Substitutions in an antibody against a bacterial carrier domain-containing protein

The target is a bacterial carrier domain-containing protein, or possibly one domain of it: MTEDQIYAAIVEIISQTLDDKGLDVPEITPATEVLGDELGIDSLDLATLVSELEKKIGFDPFAKGFIEFKTVGELTKLYVR

The starting binder is an antibody Fv: VH: EVQLVESGGGLVQPGGSLRLSCAASGFSLDDDAMSWVRQAPGKGLEWVSVIVPSGLTSYADSVKGRFTISRHNSKNTLYLQMNSLRAEDTAVYYCARDHSRFEVWGQGTTVTVSS VL: DIVMTQSPSFLSASVGDRVTITCRASQGILTERAWYQQKPGKAPKLLIYADNKLASGVPSRFSGSGSGTEFTLTISSLQPEDFATYYCQQVTFRLSLTFGQGTKLEIK

Folding the sequences together gives this model.
Amino acid sequence: MTEDQIYAAIVEIISQTLDDKGLDVPEITPATEVLGDELGIDSLDLATLVSELEKKIGFDPFAKGFIEFKTVGELTKLYVR
Amino acid sequence: EVQLVESGGGLVQPGGSLRLSCAASGFSLDDDAMSWVRQAPGKGLEWVSVIVPSGLTSYADSVKGRFTISRHNSKNTLYLQMNSLRAEDTAVYYCARDHSRFEVWGQGTTVTVSS
Amino acid sequence: DIVMTQSPSFLSASVGDRVTITCRASQGILTERAWYQQKPGKAPKLLIYADNKLASGVPSRFSGSGSGTEFTLTISSLQPEDFATYYCQQVTFRLSLTFGQGTKLEIK
């Protein structure tokens, strides 16, 4: 998958998670912090997102341990091969 | 009132199978993440499995490949299918709802795996 | 794998004491830690979620704080009903909801 496709998948999963929780979906940009106050997703939601991305993309950038990220854009880049 | 009631525990021989049920009331199971958590006699809490609203599942390494979490949304019931049971699976099994963390627990159902 | 380690594993204290229990992850990306209280023969009870938020009906003598890989539960003035076992919990990036090994708090 391309970087743009990975980014779109991340945004889609976040948006669905917020919708499932009955929360408004704000504008999401590459600078948006994944666990920031803007989104209202929690650590279980983030772990779910990472698991869904692995299934969709077929690649797990965290296989050898944690790699730090803050933003949607940073998370996207971890999946780019 | 939000309530969870586990059932299906009992005595089973090593290598056997058992299915646990967790009946939910006061909320729809598919709106929240649901977990099974177990506690062996005299031991600490051990998370077993989770199912999230999307249907994605995850398992502790100790049960992966042997246990399956599932739900039946029209029955509002969570299940844990336990196969290839071992003595170390002996525990009280709780179901728990993760709305902000495990704020609602059942009373537990006891599984004893013994010859 | 991320391991949750509580310290101390066992604590003897008197009514009125200030008690601190620490939970440390070997590596943590997810900071929203929870604390549970459990008494013998009963299901666990949620005390603290999202690091520092009190669950409904939990007395204000309980507080949580922490950052990074370390999280702390504090009981400011121990009451007779607080003698129990305490567990911390976090979610790992592998969608695993790991508990610490527990801290048994007993009356001195």

Every structure and outcome here comes from computational prediction, and none from measurement.

In the first round, is predicted binding enhanced by changing H:leucine 56 to isoleucine, a CDR-H2 residue resting on target Thr48? (H: and L: mark the antibody's heavy and light chains, target residues have no prefix, and each chain is numbered sequentially.) No, it is essentially unaltered. Isoleucine lies against Glu52 instead, apparently an even trade, and the starting design remains the parent sequence.

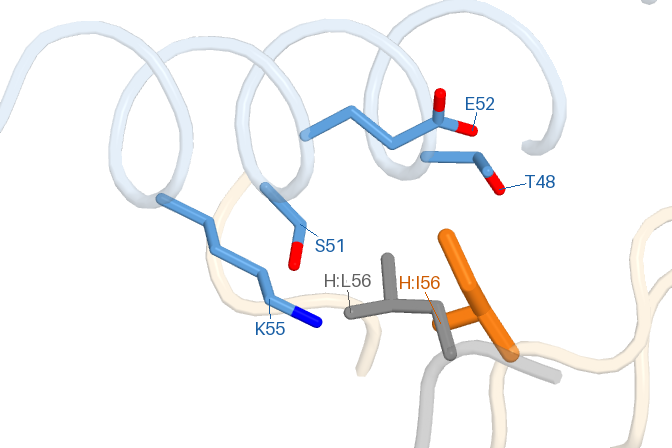
H:leucine 56 to isoleucine near target Thr48, Ser51, Glu52 and Lys55, with the old side chain gray, the new one orange and target residues blue. In every panel, a dashed line is a polar contact in that particular model; some don't hold up in repeat predictions, and the text doesn't count them.

L:Leu30, in CDR-L1, lies against Ser43 and Leu46. Would changing L:leucine 30 to glutamine make predicted binding weaker or stronger? Stronger, most likely. Glutamine meets Phe66 and Phe69 and hydrogen-bonds to the Phe69 backbone, while H:Val52 gains contact with Leu44 and L:Phe93 with Phe69. Its amide probably anchors this target loop in a way leucine cannot. This variant becomes the parent sequence.

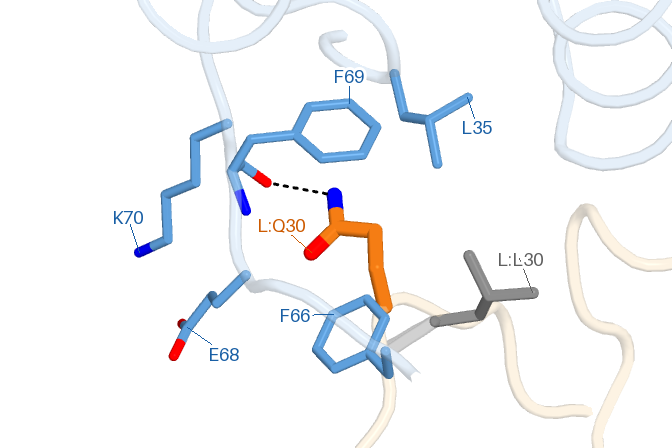
L:leucine 30 to glutamine near target Phe66, Glu68 and Phe69, with the old binder laid onto the new pose.

L:Phe93, in CDR-L3, nestles among Leu46, Ala47, Val50, Phe62, Phe66 and Phe69. Should the L:phenylalanine 93 to serine variant be expected to bind worse than the parent sequence? Yes, far worse. Serine hydrogen-bonds to Asp60, the pose shifts, and L:Glu32 loses its bond to the Ser43 backbone. A small polar group presumably cannot fill this hydrophobic pocket, and new contacts elsewhere do not compensate. The substitution is dropped.

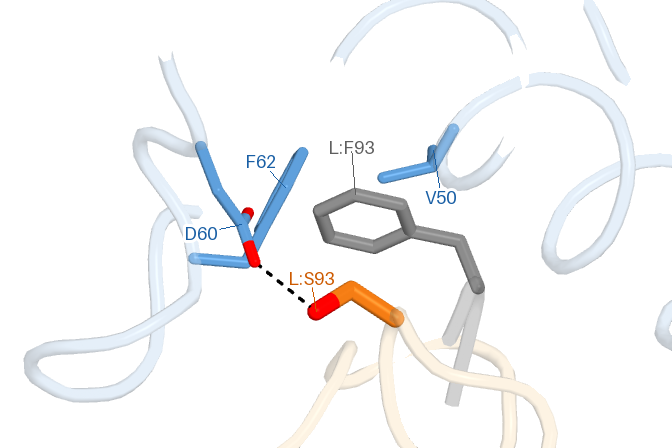
L:phenylalanine 93 to serine near target Val50, Asp60 and Phe62, with the old binder laid onto the new pose.

L:Thr31, in CDR-L1, only grazes Ser43. Does changing L:threonine 31 to leucine gain or lose predicted affinity? It loses affinity. Leucine reaches Ser43 and Leu46, but the binder shifts, separating L:Gln30 from Phe69 and L:Glu32 from Asp42. The extra bulk seems to displace more useful contacts than it adds, so threonine stays.

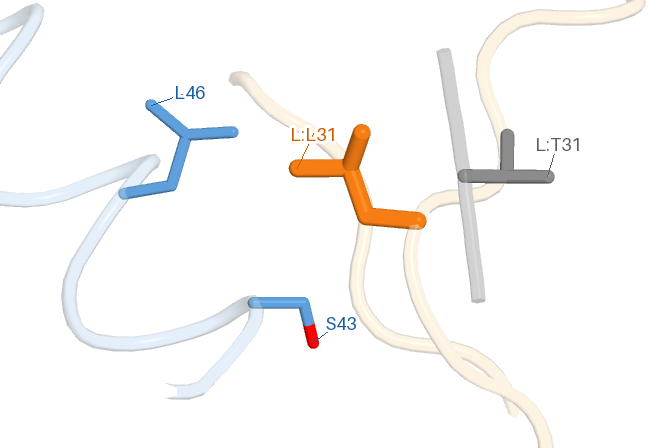
L:threonine 31 to leucine beside target Ser43 and Leu46.

H:Ser54, in CDR-H2, hydrogen-bonds to Thr48, and L:Ile29, in CDR-L1, brushes Phe66. If H:serine 54 to aspartate and L:isoleucine 29 to leucine were made together, would predicted binding suffer? No, it would hold steady. Aspartate gives up the hydrogen bond and sits near the similarly charged Glu52, while leucine settles against Phe66. A loss and a gain may cancel, or both may be minor. Neither is kept.

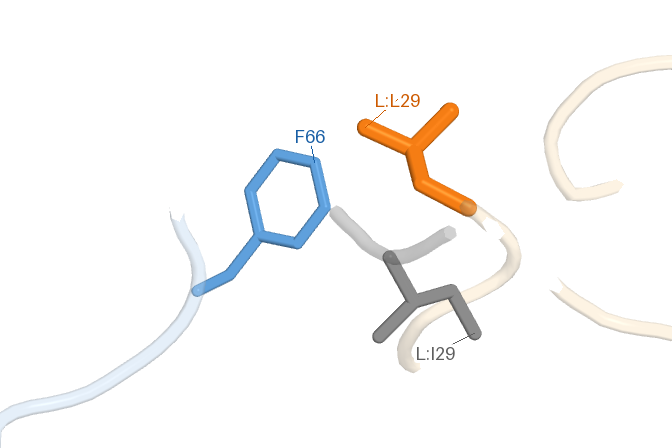
L:isoleucine 29 to leucine beside target Phe66.

H:Leu56 now only skims Ala47 and Ser51, and L:Gly28, in CDR-L1, has no lasting target contact. Do H:leucine 56 to histidine and L:glycine 28 to leucine together improve predicted binding? No, they are a regression. Histidine finds no consistent partner, and the new leucine scarcely reaches Phe66 and Glu68. Meanwhile H:Val52 loses Leu44 and L:Glu32 fits less closely against Ser43, which may explain the decline. Either substitution could be responsible, and both are discarded.

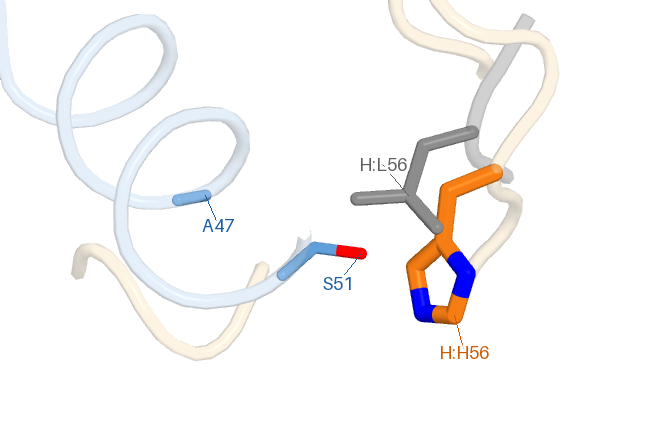
H:leucine 56 to histidine near target Ala47 and Ser51.

L:Leu95, in CDR-L3, rests against Leu44 and Ala47 on the target's helix. Is predicted binding enhanced by L:leucine 95 to methionine? No, it is essentially unaltered. Methionine touches the same residues, although L:Phe93 loses Phe66. A flexible hydrophobic chain of similar size seems to serve equally well, and the parent sequence stands.

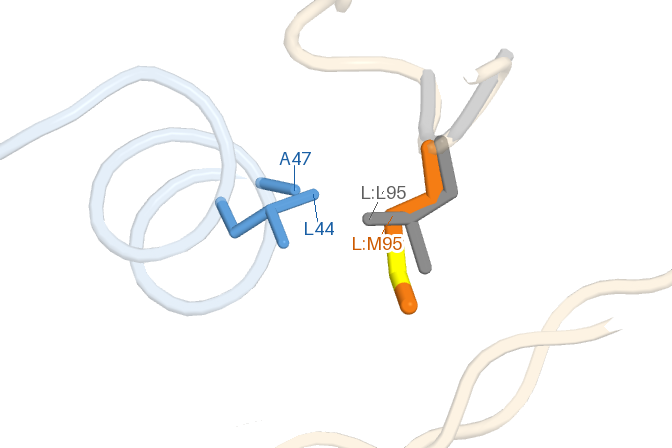
L:leucine 95 to methionine beside target Leu44 and Ala47.

L:Thr31 grazes Ser43, and L:Lys53, in CDR-L2, forms a salt bridge with Asp37. Would L:threonine 31 to serine plus L:lysine 53 to histidine make predicted binding weaker or stronger? Probably neither; it is roughly equal. Serine lightly touches Leu35 and Ser43, histidine keeps only faint contact with Asp37, and L:Leu95 loses Leu44. The salt bridge appears dispensable, at least in this pairing. Neither substitution is carried forward.

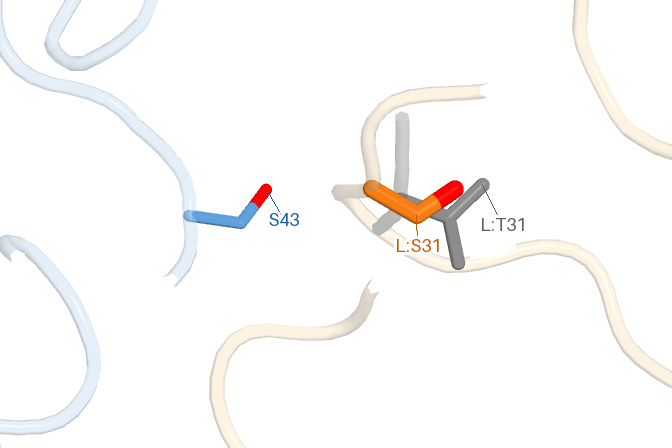
L:threonine 31 to serine beside target Ser43.

H:Val52, in CDR-H2, contacts Leu44. L:Glu32, in CDR-L1, lies against Asp42 and Ser43 and hydrogen-bonds to the Ser43 side chain and backbone. Should H:valine 52 to leucine with L:glutamate 32 to aspartate be expected to bind worse? No, the pair should bind better. Leucine maintains the Leu44 contact, though L:Leu95 loses its own. Aspartate preserves the hydrogen bonds without pressing on Asp42. A shorter acid may suit that acidic neighbor, or a larger side chain may cover Leu44 better, but the effects cannot be separated. Both enter the parent sequence.

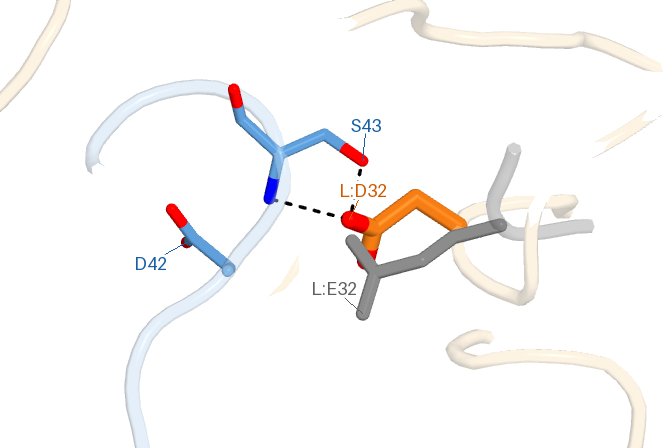
L:glutamate 32 to aspartate beside target Asp42 and Ser43.

L:Arg94, in CDR-L3, makes a salt bridge with Asp60. Does L:arginine 94 to leucine gain or lose predicted affinity? Neither; affinity is conserved. Leucine leans on Phe62 and Phe66, so hydrophobic contact plausibly offsets the lost charge pair. Arginine is retained.

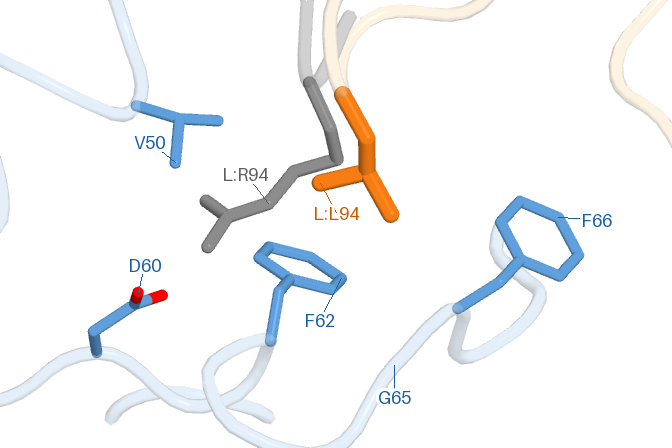
L:arginine 94 to leucine near target Asp60, Phe62 and Phe66.

L:Phe93 still occupies the pocket between the target's helix and its loop phenylalanines. If L:phenylalanine 93 to aspartate were made, would predicted binding suffer? Yes, severely. No reliable pose emerges, so the new contacts are unknown. Burying a charge among nonpolar groups is generally costly, which is a likely explanation. The parent sequence is unchanged.

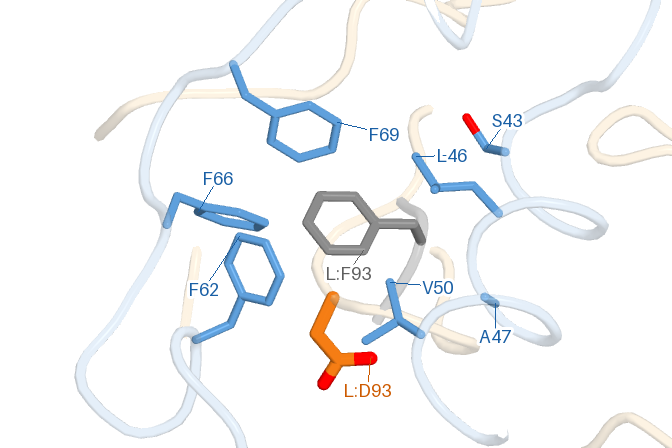
L:phenylalanine 93 to aspartate, laid onto the earlier design's pose, among target Leu46, Ala47, Val50, Phe62, Phe66 and Phe69.

Does L:phenylalanine 93 to isoleucine, in the same pocket, improve predicted binding? No, it is a large regression. Isoleucine reaches Leu46, Val50 and Phe62 but misses Ala47, Phe66 and Phe69, and the L:Val91 backbone loses a hydrogen bond to Ser43. Hydrophobicity alone seems insufficient, and the ring's size and flat shape probably matter. Phenylalanine stays.

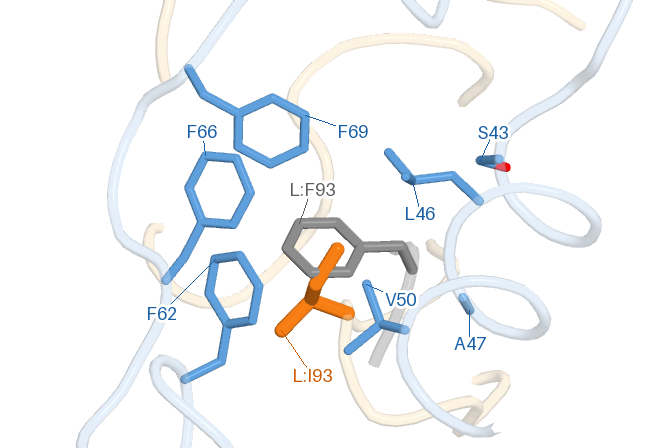
L:phenylalanine 93 to isoleucine among target Leu46, Ala47, Val50, Phe62, Phe66 and Phe69.

Next to the pocket-filling L:Phe93, L:Thr92 makes slight contact with Ser43. Is predicted binding enhanced by L:threonine 92 to valine together with L:phenylalanine 93 to leucine? No, it is greatly diminished. The complex cannot be modelled with confidence. Losing the ring fits the earlier rounds, though a contribution from valine cannot be excluded. Both are discarded.

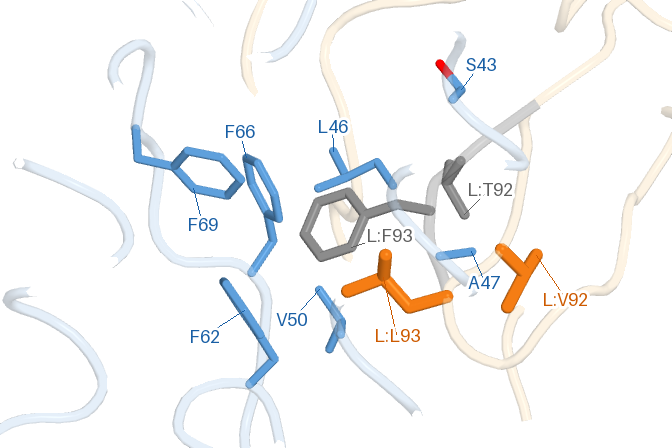
L:phenylalanine 93 to leucine and L:threonine 92 to valine near target Ser43, Leu46, Val50, Phe62 and Phe66.

L:Asp32 hydrogen-bonds to the side chain and backbone of Ser43. Would L:aspartate 32 to leucine make predicted binding weaker or stronger? Much weaker, most likely. Leucine sits against Asp42, and only its backbone bonds to Ser43. This site at the start of a helix probably needs a side chain that accepts hydrogen bonds, so aspartate is kept.

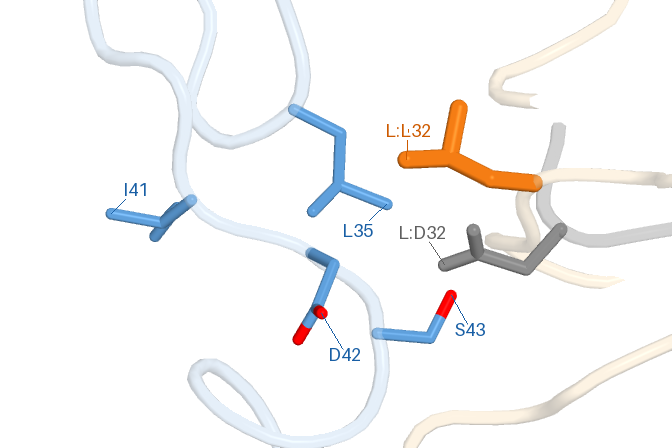
L:aspartate 32 to leucine near target Leu35, Ile41, Asp42 and Ser43.

H:Asp98, in CDR-H3, now has only glancing contact with Leu44. Should H:aspartate 98 to arginine be expected to bind worse? Yes, worse than the parent sequence. Arginine lies against Leu44, and H:Leu52 gains Ala47. These added contacts do not explain the decline, and the substitution is dropped.

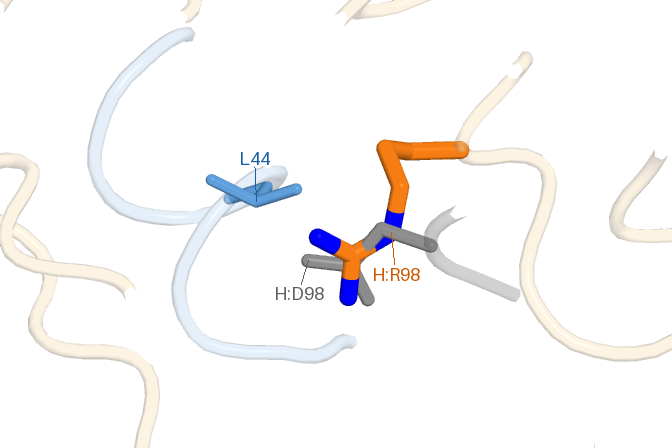
H:aspartate 98 to arginine beside target Leu44.

With L:Asp32 still bonded to Ser43, does L:aspartate 32 to tyrosine gain or lose predicted affinity? It loses a great deal. Like leucine, tyrosine rests on Asp42 and bonds to Ser43 only through its own backbone. Its hydroxyl, at the far end of a bulky ring, seems poorly placed to stand in for a carboxylate. Aspartate remains.

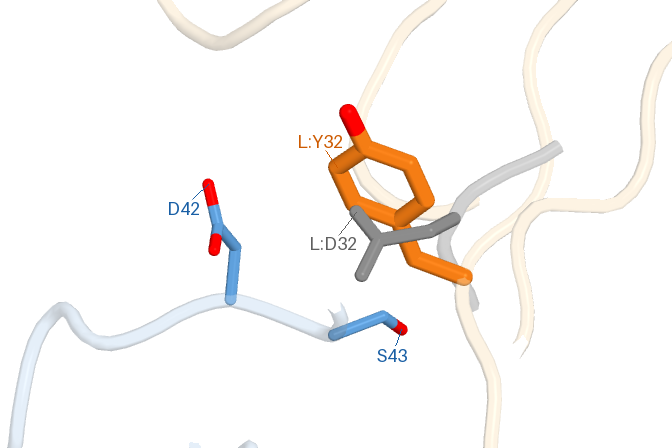
L:aspartate 32 to tyrosine beside target Asp42 and Ser43.

L:Leu95 now rests on Ala47. If L:leucine 95 to tyrosine were made, would predicted binding suffer? Yes, badly. No dependable pose is found. Since methionine was tolerated earlier, the rigid ring may simply be too large to fit against the helix. Leucine is retained.

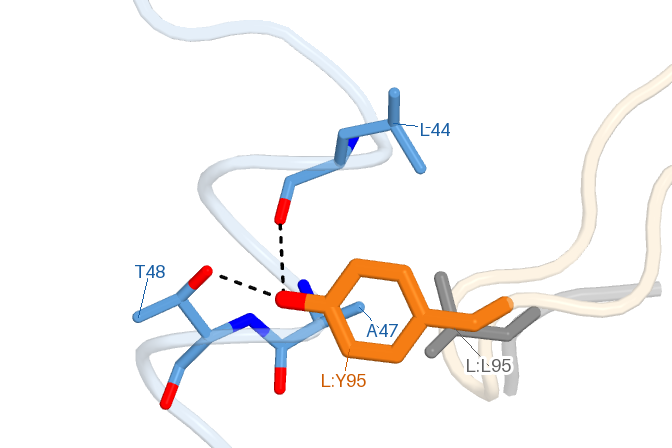
L:leucine 95 to tyrosine near target Leu44, Ala47 and Thr48.

H:Ala33, in CDR-H1, just reaches Leu44. Does H:alanine 33 to valine improve predicted binding? Yes, it is an improvement. Valine fits against Leu44, probably filling a small gap with nonpolar surface. L:Ile29 gains contact with Glu68, while L:Phe93 loses Ala47 and L:Asp32 comes near the like charge of Asp42. The substitution joins the parent sequence.

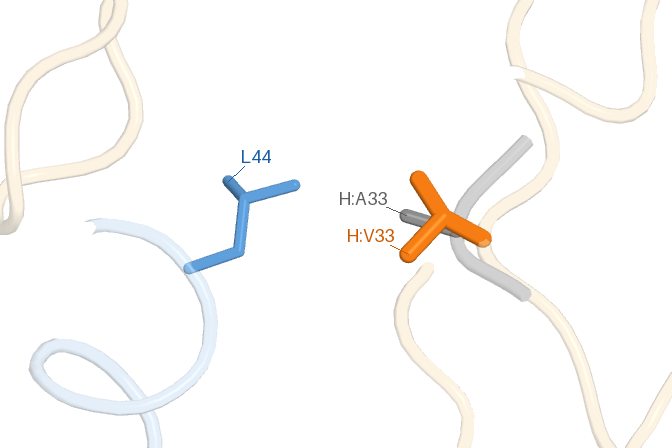
H:alanine 33 to valine beside target Leu44.

This is the best design overall, with a confidently modelled interface and far better predicted binding than the start. It carries H:alanine 33 to valine, H:valine 52 to leucine, L:leucine 30 to glutamine and L:glutamate 32 to aspartate: VH: EVQLVESGGGLVQPGGSLRLSCAASGFSLDDDVMSWVRQAPGKGLEWVSVILPSGLTSYADSVKGRFTISRHNSKNTLYLQMNSLRAEDTAVYYCARDHSRFEVWGQGTTVTVSS VL: DIVMTQSPSFLSASVGDRVTITCRASQGIQTDRAWYQQKPGKAPKLLIYADNKLASGVPSRFSGSGSGTEFTLTISSLQPEDFATYYCQQVTFRLSLTFGQGTKLEIK

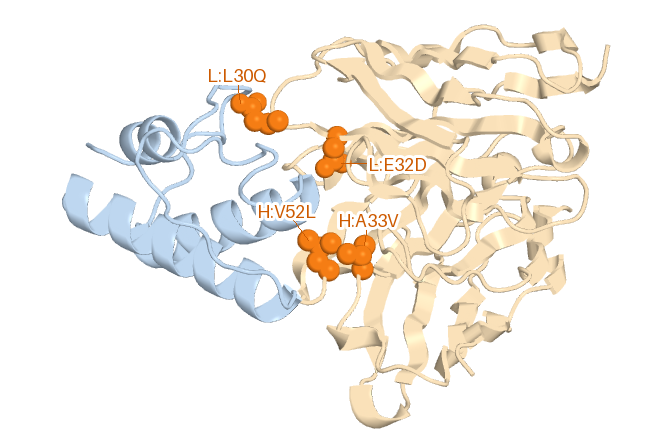
The whole final complex, with the target pale blue, the binder pale orange and side chains that differ from the start as orange spheres.

What, then, does this target want from a binder? The predictions favor phenylalanine at L:93, in the pocket lined by Leu46, Val50 and Phe62. They favor a carboxylate at L:32 to hydrogen-bond with Ser43, and glutamine at L:30 to engage the Phe69 backbone. Around Leu44 they favor medium-sized hydrophobic side chains, such as H:Val33 and H:Leu52, and against Ala47 either leucine or methionine at L:95. There is more latitude at L:94, where arginine and leucine fare alike, and at H:56, where leucine and isoleucine do.

The predictions argue against smaller or charged replacements for L:Phe93, leucine or tyrosine at L:32, leucine at L:31, tyrosine at L:95 and arginine at H:98. Added contact appears most useful when it leaves the pocket filled and the hydrogen bonds to Ser43 and Phe69 in place.